Researcher: The target is the energy transducer TonB from Variovorax, possibly a single domain of it, and the binder is a nanobody.

Target sequence: MAACRDLGTPIFPTLVFPRAAREAHQDGWVILEHDVVDGRMTNIRVVASSPQGMFEESVTTWAPSVYFPLQKDGRGCRRPFVFHNQ

Starting nanobody: QVQLQESGGGLVQAGGSLRLSCTVSGRIGRNSLLGWFRQAAGKGREFVAAMFSYNGKTYHTDSVKGRFTISKDSAKNTMYLQMNSLKPEDTAVYYCAHFGYSSGGPSSEDDFNWGQGTQVTVSS

Here is the predicted structure of the unmutated complex.
């Protein structure tokens, strides 16, 4: 399965804005590539991010907690995660 | 349901310049990430540059910093990539991309909306 279409809407637990970035009023983003197996993200890697070193760890540590209720599998998914004025 | 169409690609000598355009059909909301990616033959699609729509803040991958500039003309609903000092390693199909996000968190979208791509070839 090469696409992430038809995986259903995932359930996203709260992704906490990093405190250092919030205190610095720093917006940013991370693009992950991952698979979905048994309702969970696997093979998670950062494809691109900005600023470097600010948001990657928060997203990669958090990503395994995302759940796909339909439990369909997918490969090579790319998902942007955007951190901006909350 | 944003549709994207790239133009402006072509053949150029090393050291030359090109400006790519991406015409957007539909509304670009404030909560949009606009970007350019590229794919060289036999390689995966890599990030080049991005812009947040609401404040125009831009990001560029290190290999293009100082040479490429992403910009937007909101009146024309068009995004641009100005490419200067082109090198043969910049040869690729360039894709414009759009991602709409919810304020304050991850989006439920599965991927970017992509254009069809435009070929840029830089000869030595």
């Amino acid at each position: 399965m090469a696409a992430c279409r038809d995986l259903g809407t995932p359930i996203f637990p709260t992704l906490v804005f990093p405190r250092a970035a919030r205190e610095a009023h720093q917006d940013g983003w991370v693009i992950l590539e991952h698979d979905v197996v048994d309702g969970r993200m696997t093979n998670i890697r950062v494809v691109a991010s900005s600023p470097q070193g600010m948001f990657e760890e928060s997203v990669t540590t958090w990503a395994p907690s995302v759940y796909f209720p339909l439990q369909k599998d997918g490969r090579g998914c790319r998902r942007p995660f955007v951190f901006h004025n909350q | 349901q944003v549709q994207l169409q790239e133009s402006g690609g072509g053949l150029v000598q090393a050291g030359g310049s090109l400006r790519l355009s991406c015409t957007v059909s539909g509304r670009i909301g404030r909560n949009s990430l606009l970007g350019w990616f590229r794919q060289a033959a036999g390689k995966g699609r890599e990030f080049v540059a991005a812009m947040f729509s609401y404040n125009g803040k831009t990001y560029h991958t290190d290999s293009v910093k100082g040479r490429f500039t992403i910009s937007k003309d909101s009146a024309k609903n068009t995004m641009y990539l100005q490419m200067n000092s082109l090198k043969p390693e910049d040869t690729a199909v360039y894709y414009c991309a759009h991602f709409g996000y919810s304020s304050g968190g991850p989006s439920s979208e599965d991927d970017f909306n992509w254009g069809q791509g435009t070929q840029v070839t830089v000869s030595s």

How does the starting design sit?

Modeller: It has no pose that can be placed with confidence. Every structure and binding effect here is a computed prediction, not a measurement. Residues are numbered sequentially along each chain, without an antibody scheme.

Researcher: What does S107->N do, in the binder's CDR3?

Modeller: S107 has no reliable contacts to lose. The candidate ranks about the same, so the start remains the current lead. N107 only grazes target F12 and P80, apparently too little to matter.

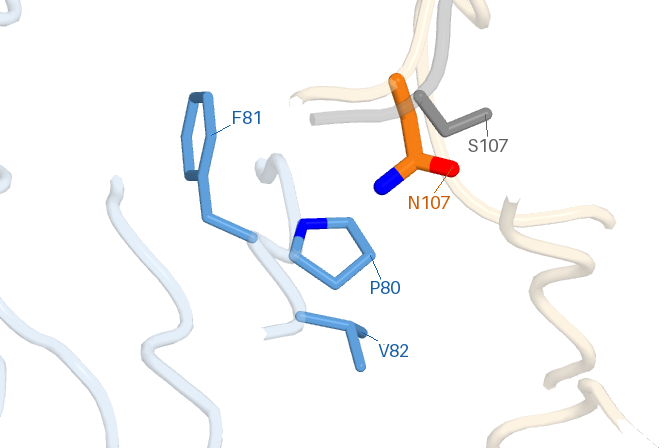
S107->N near target P80, F81 and V82, with the old side chain gray, the new one orange and target residues blue. The close-ups each come from a single predicted structure, whose polar contacts are dashed; the text counts only contacts that most of the models share.

Researcher: And L33->Y, in CDR1?

Modeller: L33 has no established partner either. This edit is expected to hurt and is dropped. The pose stays uncertain, so no contact explains why.

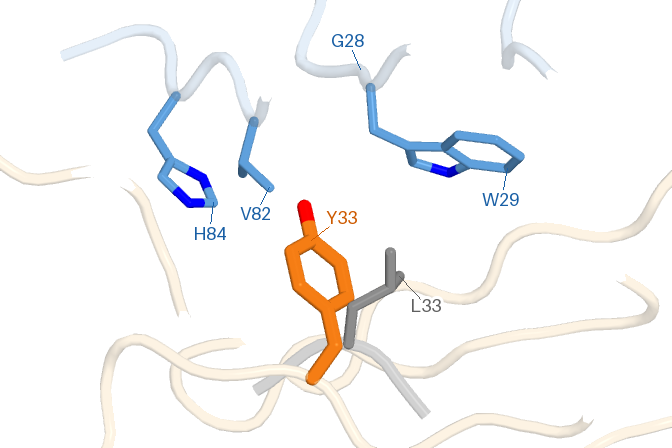
L33->Y with target G28, W29, V82 and H84.

Researcher: What about D110->L, which removes a charge from CDR3?

Modeller: The contacts of D110 are unknown. Predicted affinity is essentially unchanged, the nanobody still has no settled position, and aspartate stays.

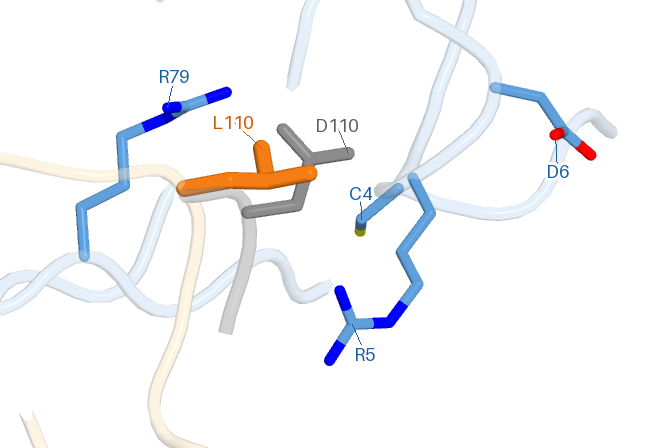
D110->L with target C4, R5, D6 and R79.

Researcher: How does S108->P fare in the same loop?

Modeller: S108 likewise has no dependable contact. The candidate ranks level with the start and is set aside. Proline restricts the backbone, but that alone yields no convincing pose.

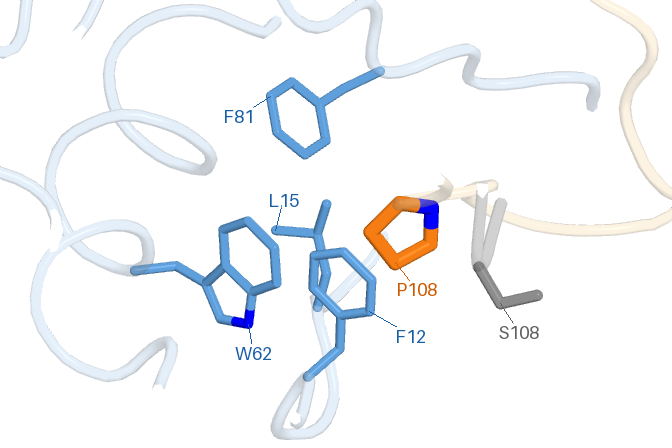
S108->P with target F12, L15, W62 and F81, the old binder laid onto the new pose.

Researcher: And removing a proline, with P106->V?

Modeller: P106 has no defined partner. The modelled interface improves, making this the current lead. A pose emerges with V106 against target F12 and F81. Valine offers a hydrophobic side chain and suits an extended backbone, which may help CDR3 lie along the target's strand around V82.

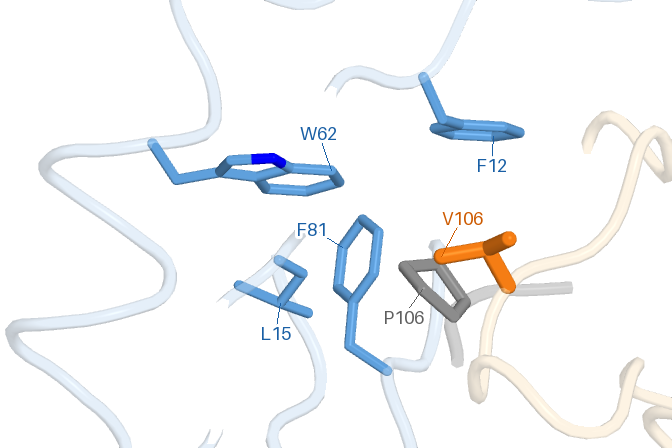
P106->V with target F12, L15, W62 and F81.

Researcher: What happens with Y101->F + G105->Y + S108->P, all in CDR3?

Modeller: In the current lead, Y101 rests on target V82 and H84, G105 makes a backbone hydrogen bond with V82, and S108 touches T9. The candidate is predicted to bind worse and is discarded. Its pose becomes uncertain, and no single edit can be blamed.

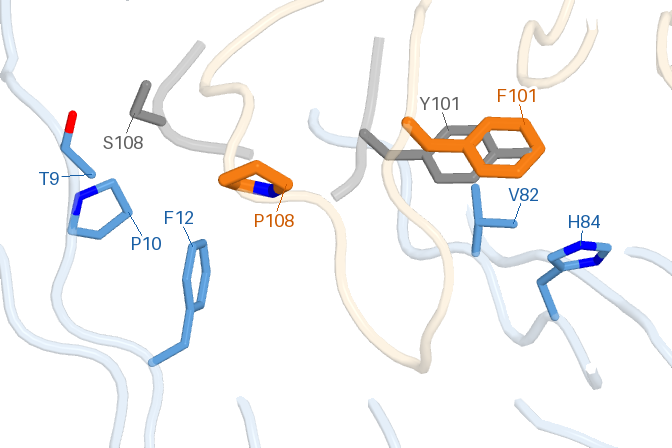
Y101->F and S108->P with target T9, P10, F12, V82 and H84.

Researcher: How about F52->Q + S107->T + D110->T?

Modeller: F52, in CDR2, lies on target W29 and V82, while S107 brushes F12 and R79. D110 contacts R5 and L7 and hydrogen-bonds to the backbone of D6 and L7, despite the like charge of D6. Predicted affinity falls sharply, so none is kept. No reliable pose remains. Replacing an aromatic ring with a polar amide on a hydrophobic patch could be costly, though the other edits may contribute.

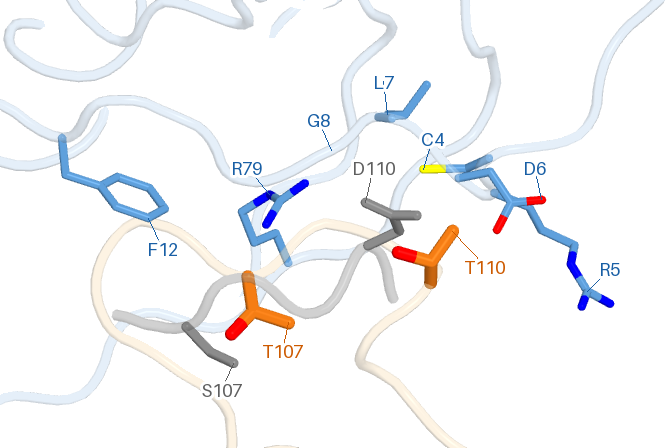
D110->T and S107->T with target C4 through G8, F12 and R79, the variant laid onto the earlier design's pose.

Researcher: What of G105->R + S108->P + E109->G?

Modeller: G105 has its backbone bond to target V82, S108 touches T9, and E109 has a backbone hydrogen bond to R79. Together these edits are expected to help, and they form the current lead.

R105 lies against target F17 and pairs its backbone with H84, despite the positive R22 nearby. P108 sits on F12 and F81, and G109 keeps the R79 bond while adding backbone pairing with P80. Binder V106 gains F17, and F52 gains G28. CDR3 seems to have slid along the target strand into a better alignment, but the credit belongs to the whole set.

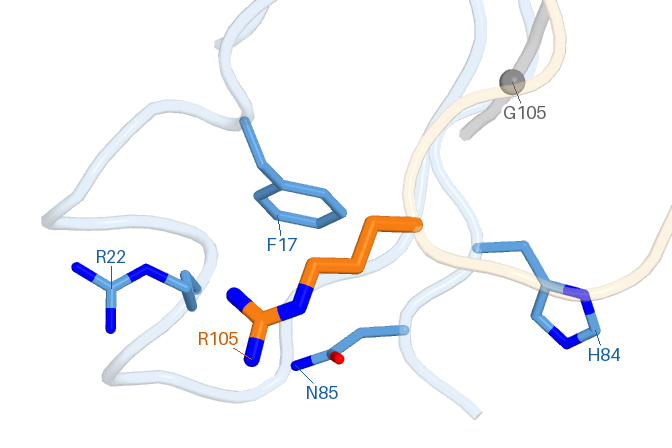
G105->R with target F17, R22, H84 and N85, the old binder laid onto the new pose.

Researcher: What does Y54->S + R105->Y + P108->S do?

Modeller: Y54, in CDR2, hydrogen-bonds to target D27. R105 touches F17 and H84, and P108 covers F12 and F81. The candidate ranks worse and is not adopted. Y105 keeps the H84 backbone bond and contacts F17, R22 and N85, but S54 has no lasting contact and S108 hardly reaches the two phenylalanines. Those losses may outweigh any relief of the repulsion from R22.

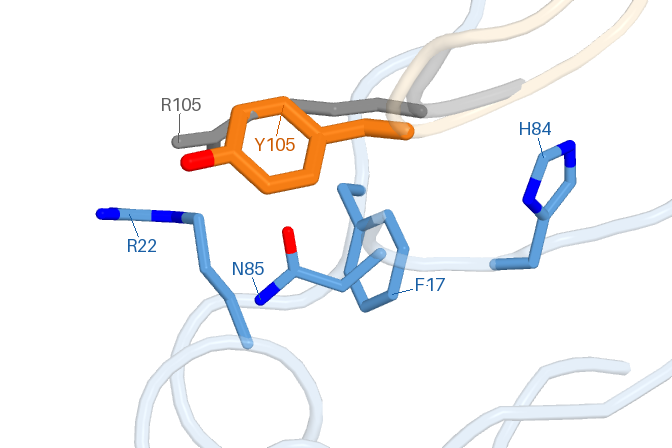
R105->Y with target F17, R22, H84 and N85.

Researcher: And Y54->D + V106->M + D110->R?

Modeller: Y54 bonds to target D27, V106 nestles among L15, F17 and F83, and D110 now forms a salt bridge with R79. The modelled interface deteriorates, so the current lead stands. D54 bonds to H84 instead, M106 loses F17, and R110 only skims T9, R79 and P80. Binder F52 also gives up G28 and W29 while gaining H84. Lost hydrophobic contact and the reversed charge beside R79 are both plausible causes.

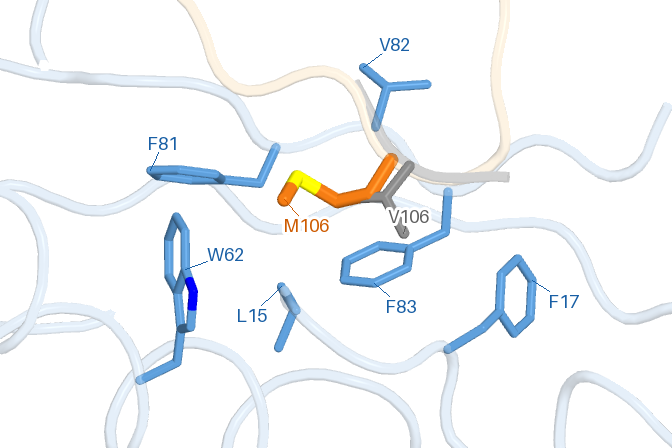
V106->M with target L15, F17, W62, F81, V82 and F83.

Researcher: What about L33->I on its own?

Modeller: L33 leans on target W29. Predicted affinity falls, and leucine stays. I33 touches both W29 and V82, while binder F52 loses G28. Branching closer to the backbone may disturb neighbouring residues, but the contacts give no clear explanation.

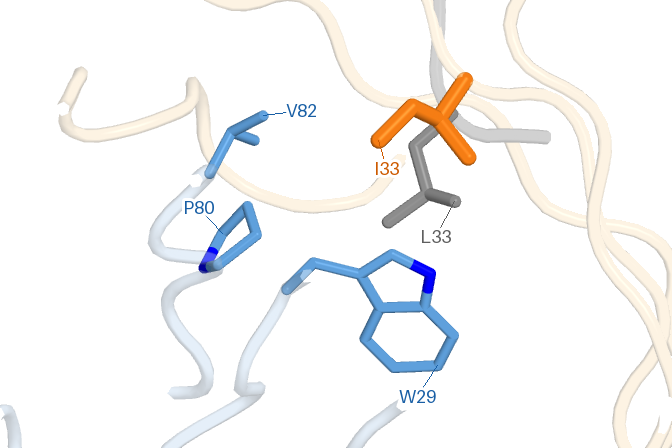
L33->I with target W29, P80 and V82.

Researcher: How does F99->A turn out, at the base of CDR3?

Modeller: F99 presses on target P80 and V82. The candidate is predicted to bind far better and becomes the current lead. A99 keeps only P80, and its neighbours rearrange. Binder L33 moves from W29 to P80, Y54 hydrogen-bonds to H84, and S107 reaches V82, while A50 loses W29 and F52 loses G28. The large ring may have been crowding the interface and keeping the loops from settling.

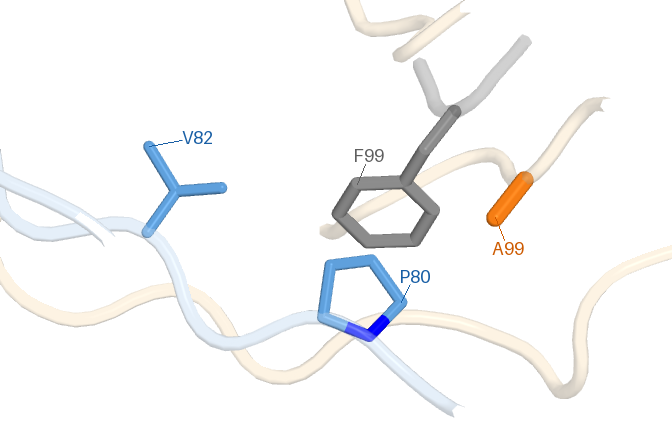
F99->A with target P80 and V82.

Researcher: What comes of Y59->T + P108->M + G109->M?

Modeller: Y59, in CDR2, covers target W29 and S50. P108 rests on F12 and F81, and the G109 backbone bonds to R79 and P80. The combination is expected to hurt and is left out.

T59 keeps W29 and hydrogen-bonds to S50, M108 adds W62 and R79, and M109 lies on P80 and V82, keeping the P80 bond but losing the one to R79. Binder L33, A50 and F37 gain contacts, but those of L33 with P80, Y54 with H84 and S107 with V82 disappear. Perhaps the extra bulk undoes the fit seen with A99.

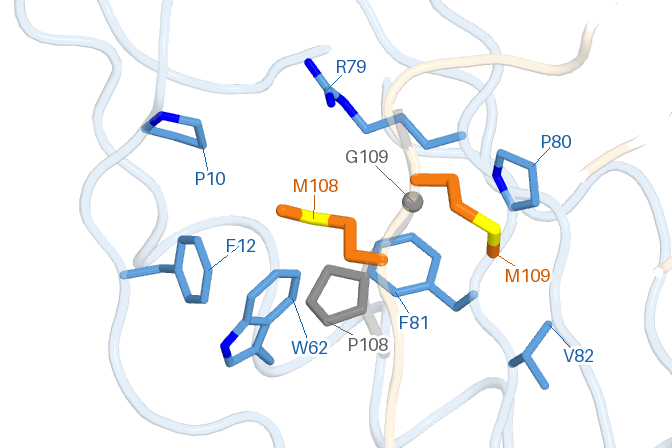
P108->M and G109->M with target P10, F12, W62 and R79 through V82.

Researcher: And R30->S + G100->S + D110->A?

Modeller: Neither R30 in CDR1 nor G100 in CDR3 holds the target steadily, and D110 now only brushes R78, R79 and P80. This candidate ranks worse and is dropped. The new residues touch no more than the old, while binder Y54 loses its H84 bond and D111 loses target C4. The effect may be indirect, through loop shape or charge.

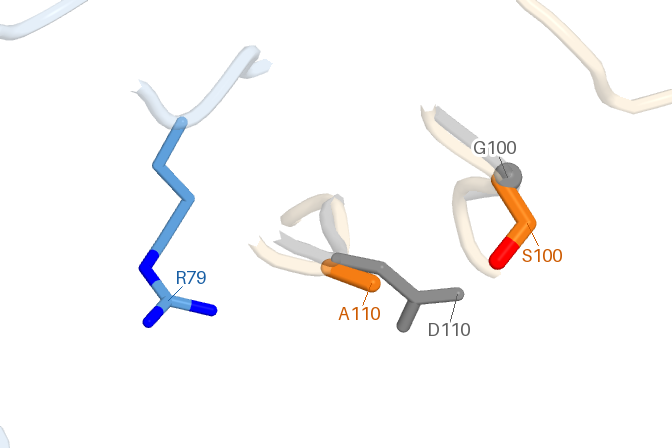
D110->A and G100->S with target R79.

Researcher: What does L33->F do?

Modeller: L33 currently sits on target P80. Predicted affinity rises, and the edit joins the current lead. F33 contacts target I31, which binder F47 gives up. Binder F37 gains R78, and Y54 exchanges its H84 hydrogen bond for packing on W29 and V82. The ring may use room opened by F99->A. That could explain the contrast with tyrosine, tried while F99 was present, although tyrosine also carries a hydroxyl.

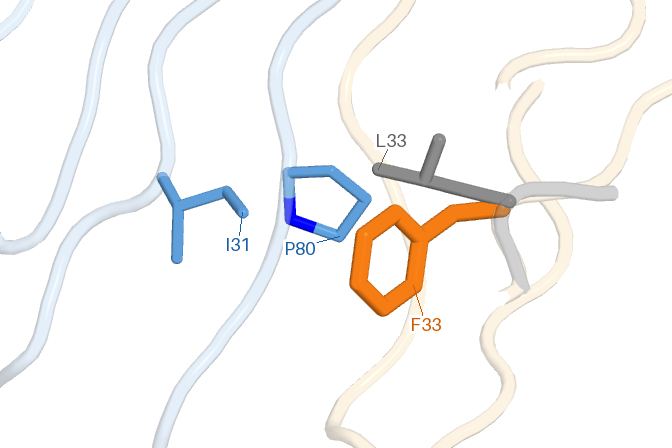
L33->F with target I31 and P80.

Researcher: How about V106->L?

Modeller: V106 fits against target L15, F17 and F83. The modelled interface deteriorates greatly, so valine stays. L106 keeps L15 and F83 but loses F17, as methionine did, and a new hydrogen bond from binder Q1 to target R5 does not compensate. This site appears to need valine's compact, branched shape as well as its hydrophobicity.

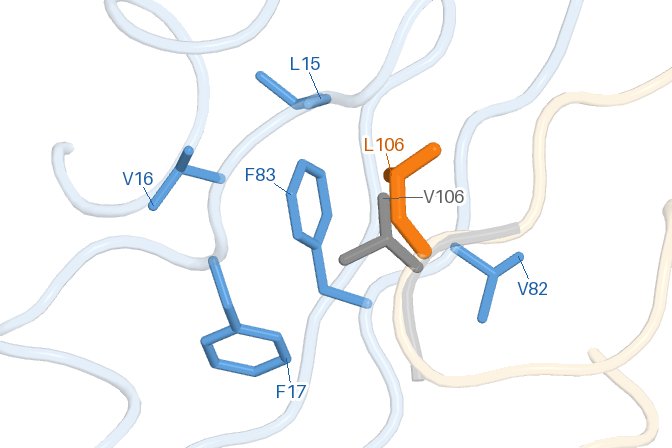
V106->L with target L15, V16, F17, V82 and F83.

Researcher: And D111->Q, in CDR3?

Modeller: D111 touches target C4 and hydrogen-bonds to the backbone of R78. Predicted binding hardly moves, and the current lead is retained. Q111 still touches C4 and bonds to its backbone instead, apparently an even trade.

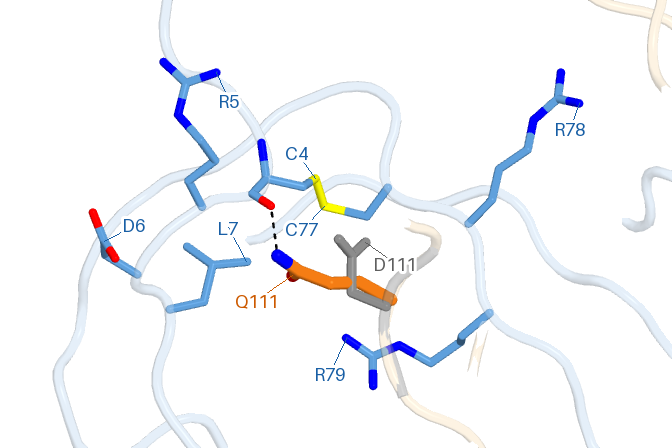
D111->Q with target C4 through L7 and C77 through R79.

Researcher: Which design comes out best overall?

Modeller: The one carrying L33->F + F99->A + G105->R + P106->V + S108->P + E109->G. It is predicted to bind far better than the start, and its pose is modelled with confidence.

Final nanobody: QVQLQESGGGLVQAGGSLRLSCTVSGRIGRNSFLGWFRQAAGKGREFVAAMFSYNGKTYHTDSVKGRFTISKDSAKNTMYLQMNSLKPEDTAVYYCAHAGYSSGRVSPGDDFNWGQGTQVTVSS

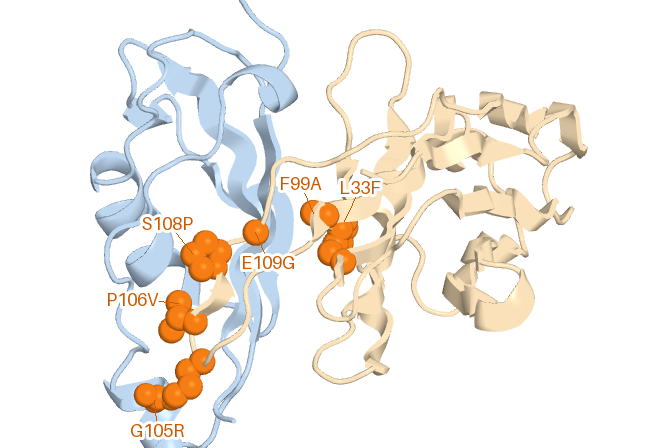
The final complex, with the target pale blue, the binder pale orange and side chains that differ from the start as orange spheres.

Researcher: What does this target want from a binder?

Modeller: The predictions favor a CDR3 that runs along the target's exposed strand edge, with binder R105, S107, G109 and F112 pairing backbone to backbone with target H84, V82, P80 and R78. Beside that strand, they favor compact hydrophobic side chains: valine at binder 106 against L15, F17 and F83, and proline at 108 against F12 and F81. Proline 108, arginine 105 and glycine 109 are supported only as a set.

On the neighbouring sheet surface, the best design uses aromatic residues. Binder F33 meets target I31, while F47, F52, Y54 and Y59 surround W29, and F52, Y54 and Y101 cover V82. Framework F37 and W114 lie against target R78. Binder position 99, over P80, does much better with alanine than phenylalanine, while 111 accepts either aspartate or glutamine.

The clearest things to avoid are a longer side chain at 106 and a large ring at 99. Less certainly, since the edits came in groups, the predictions disfavor replacing the CDR2 aromatics with small or polar residues, adding bulk at 108 and 109, and placing a positive charge at 110 beside target R79.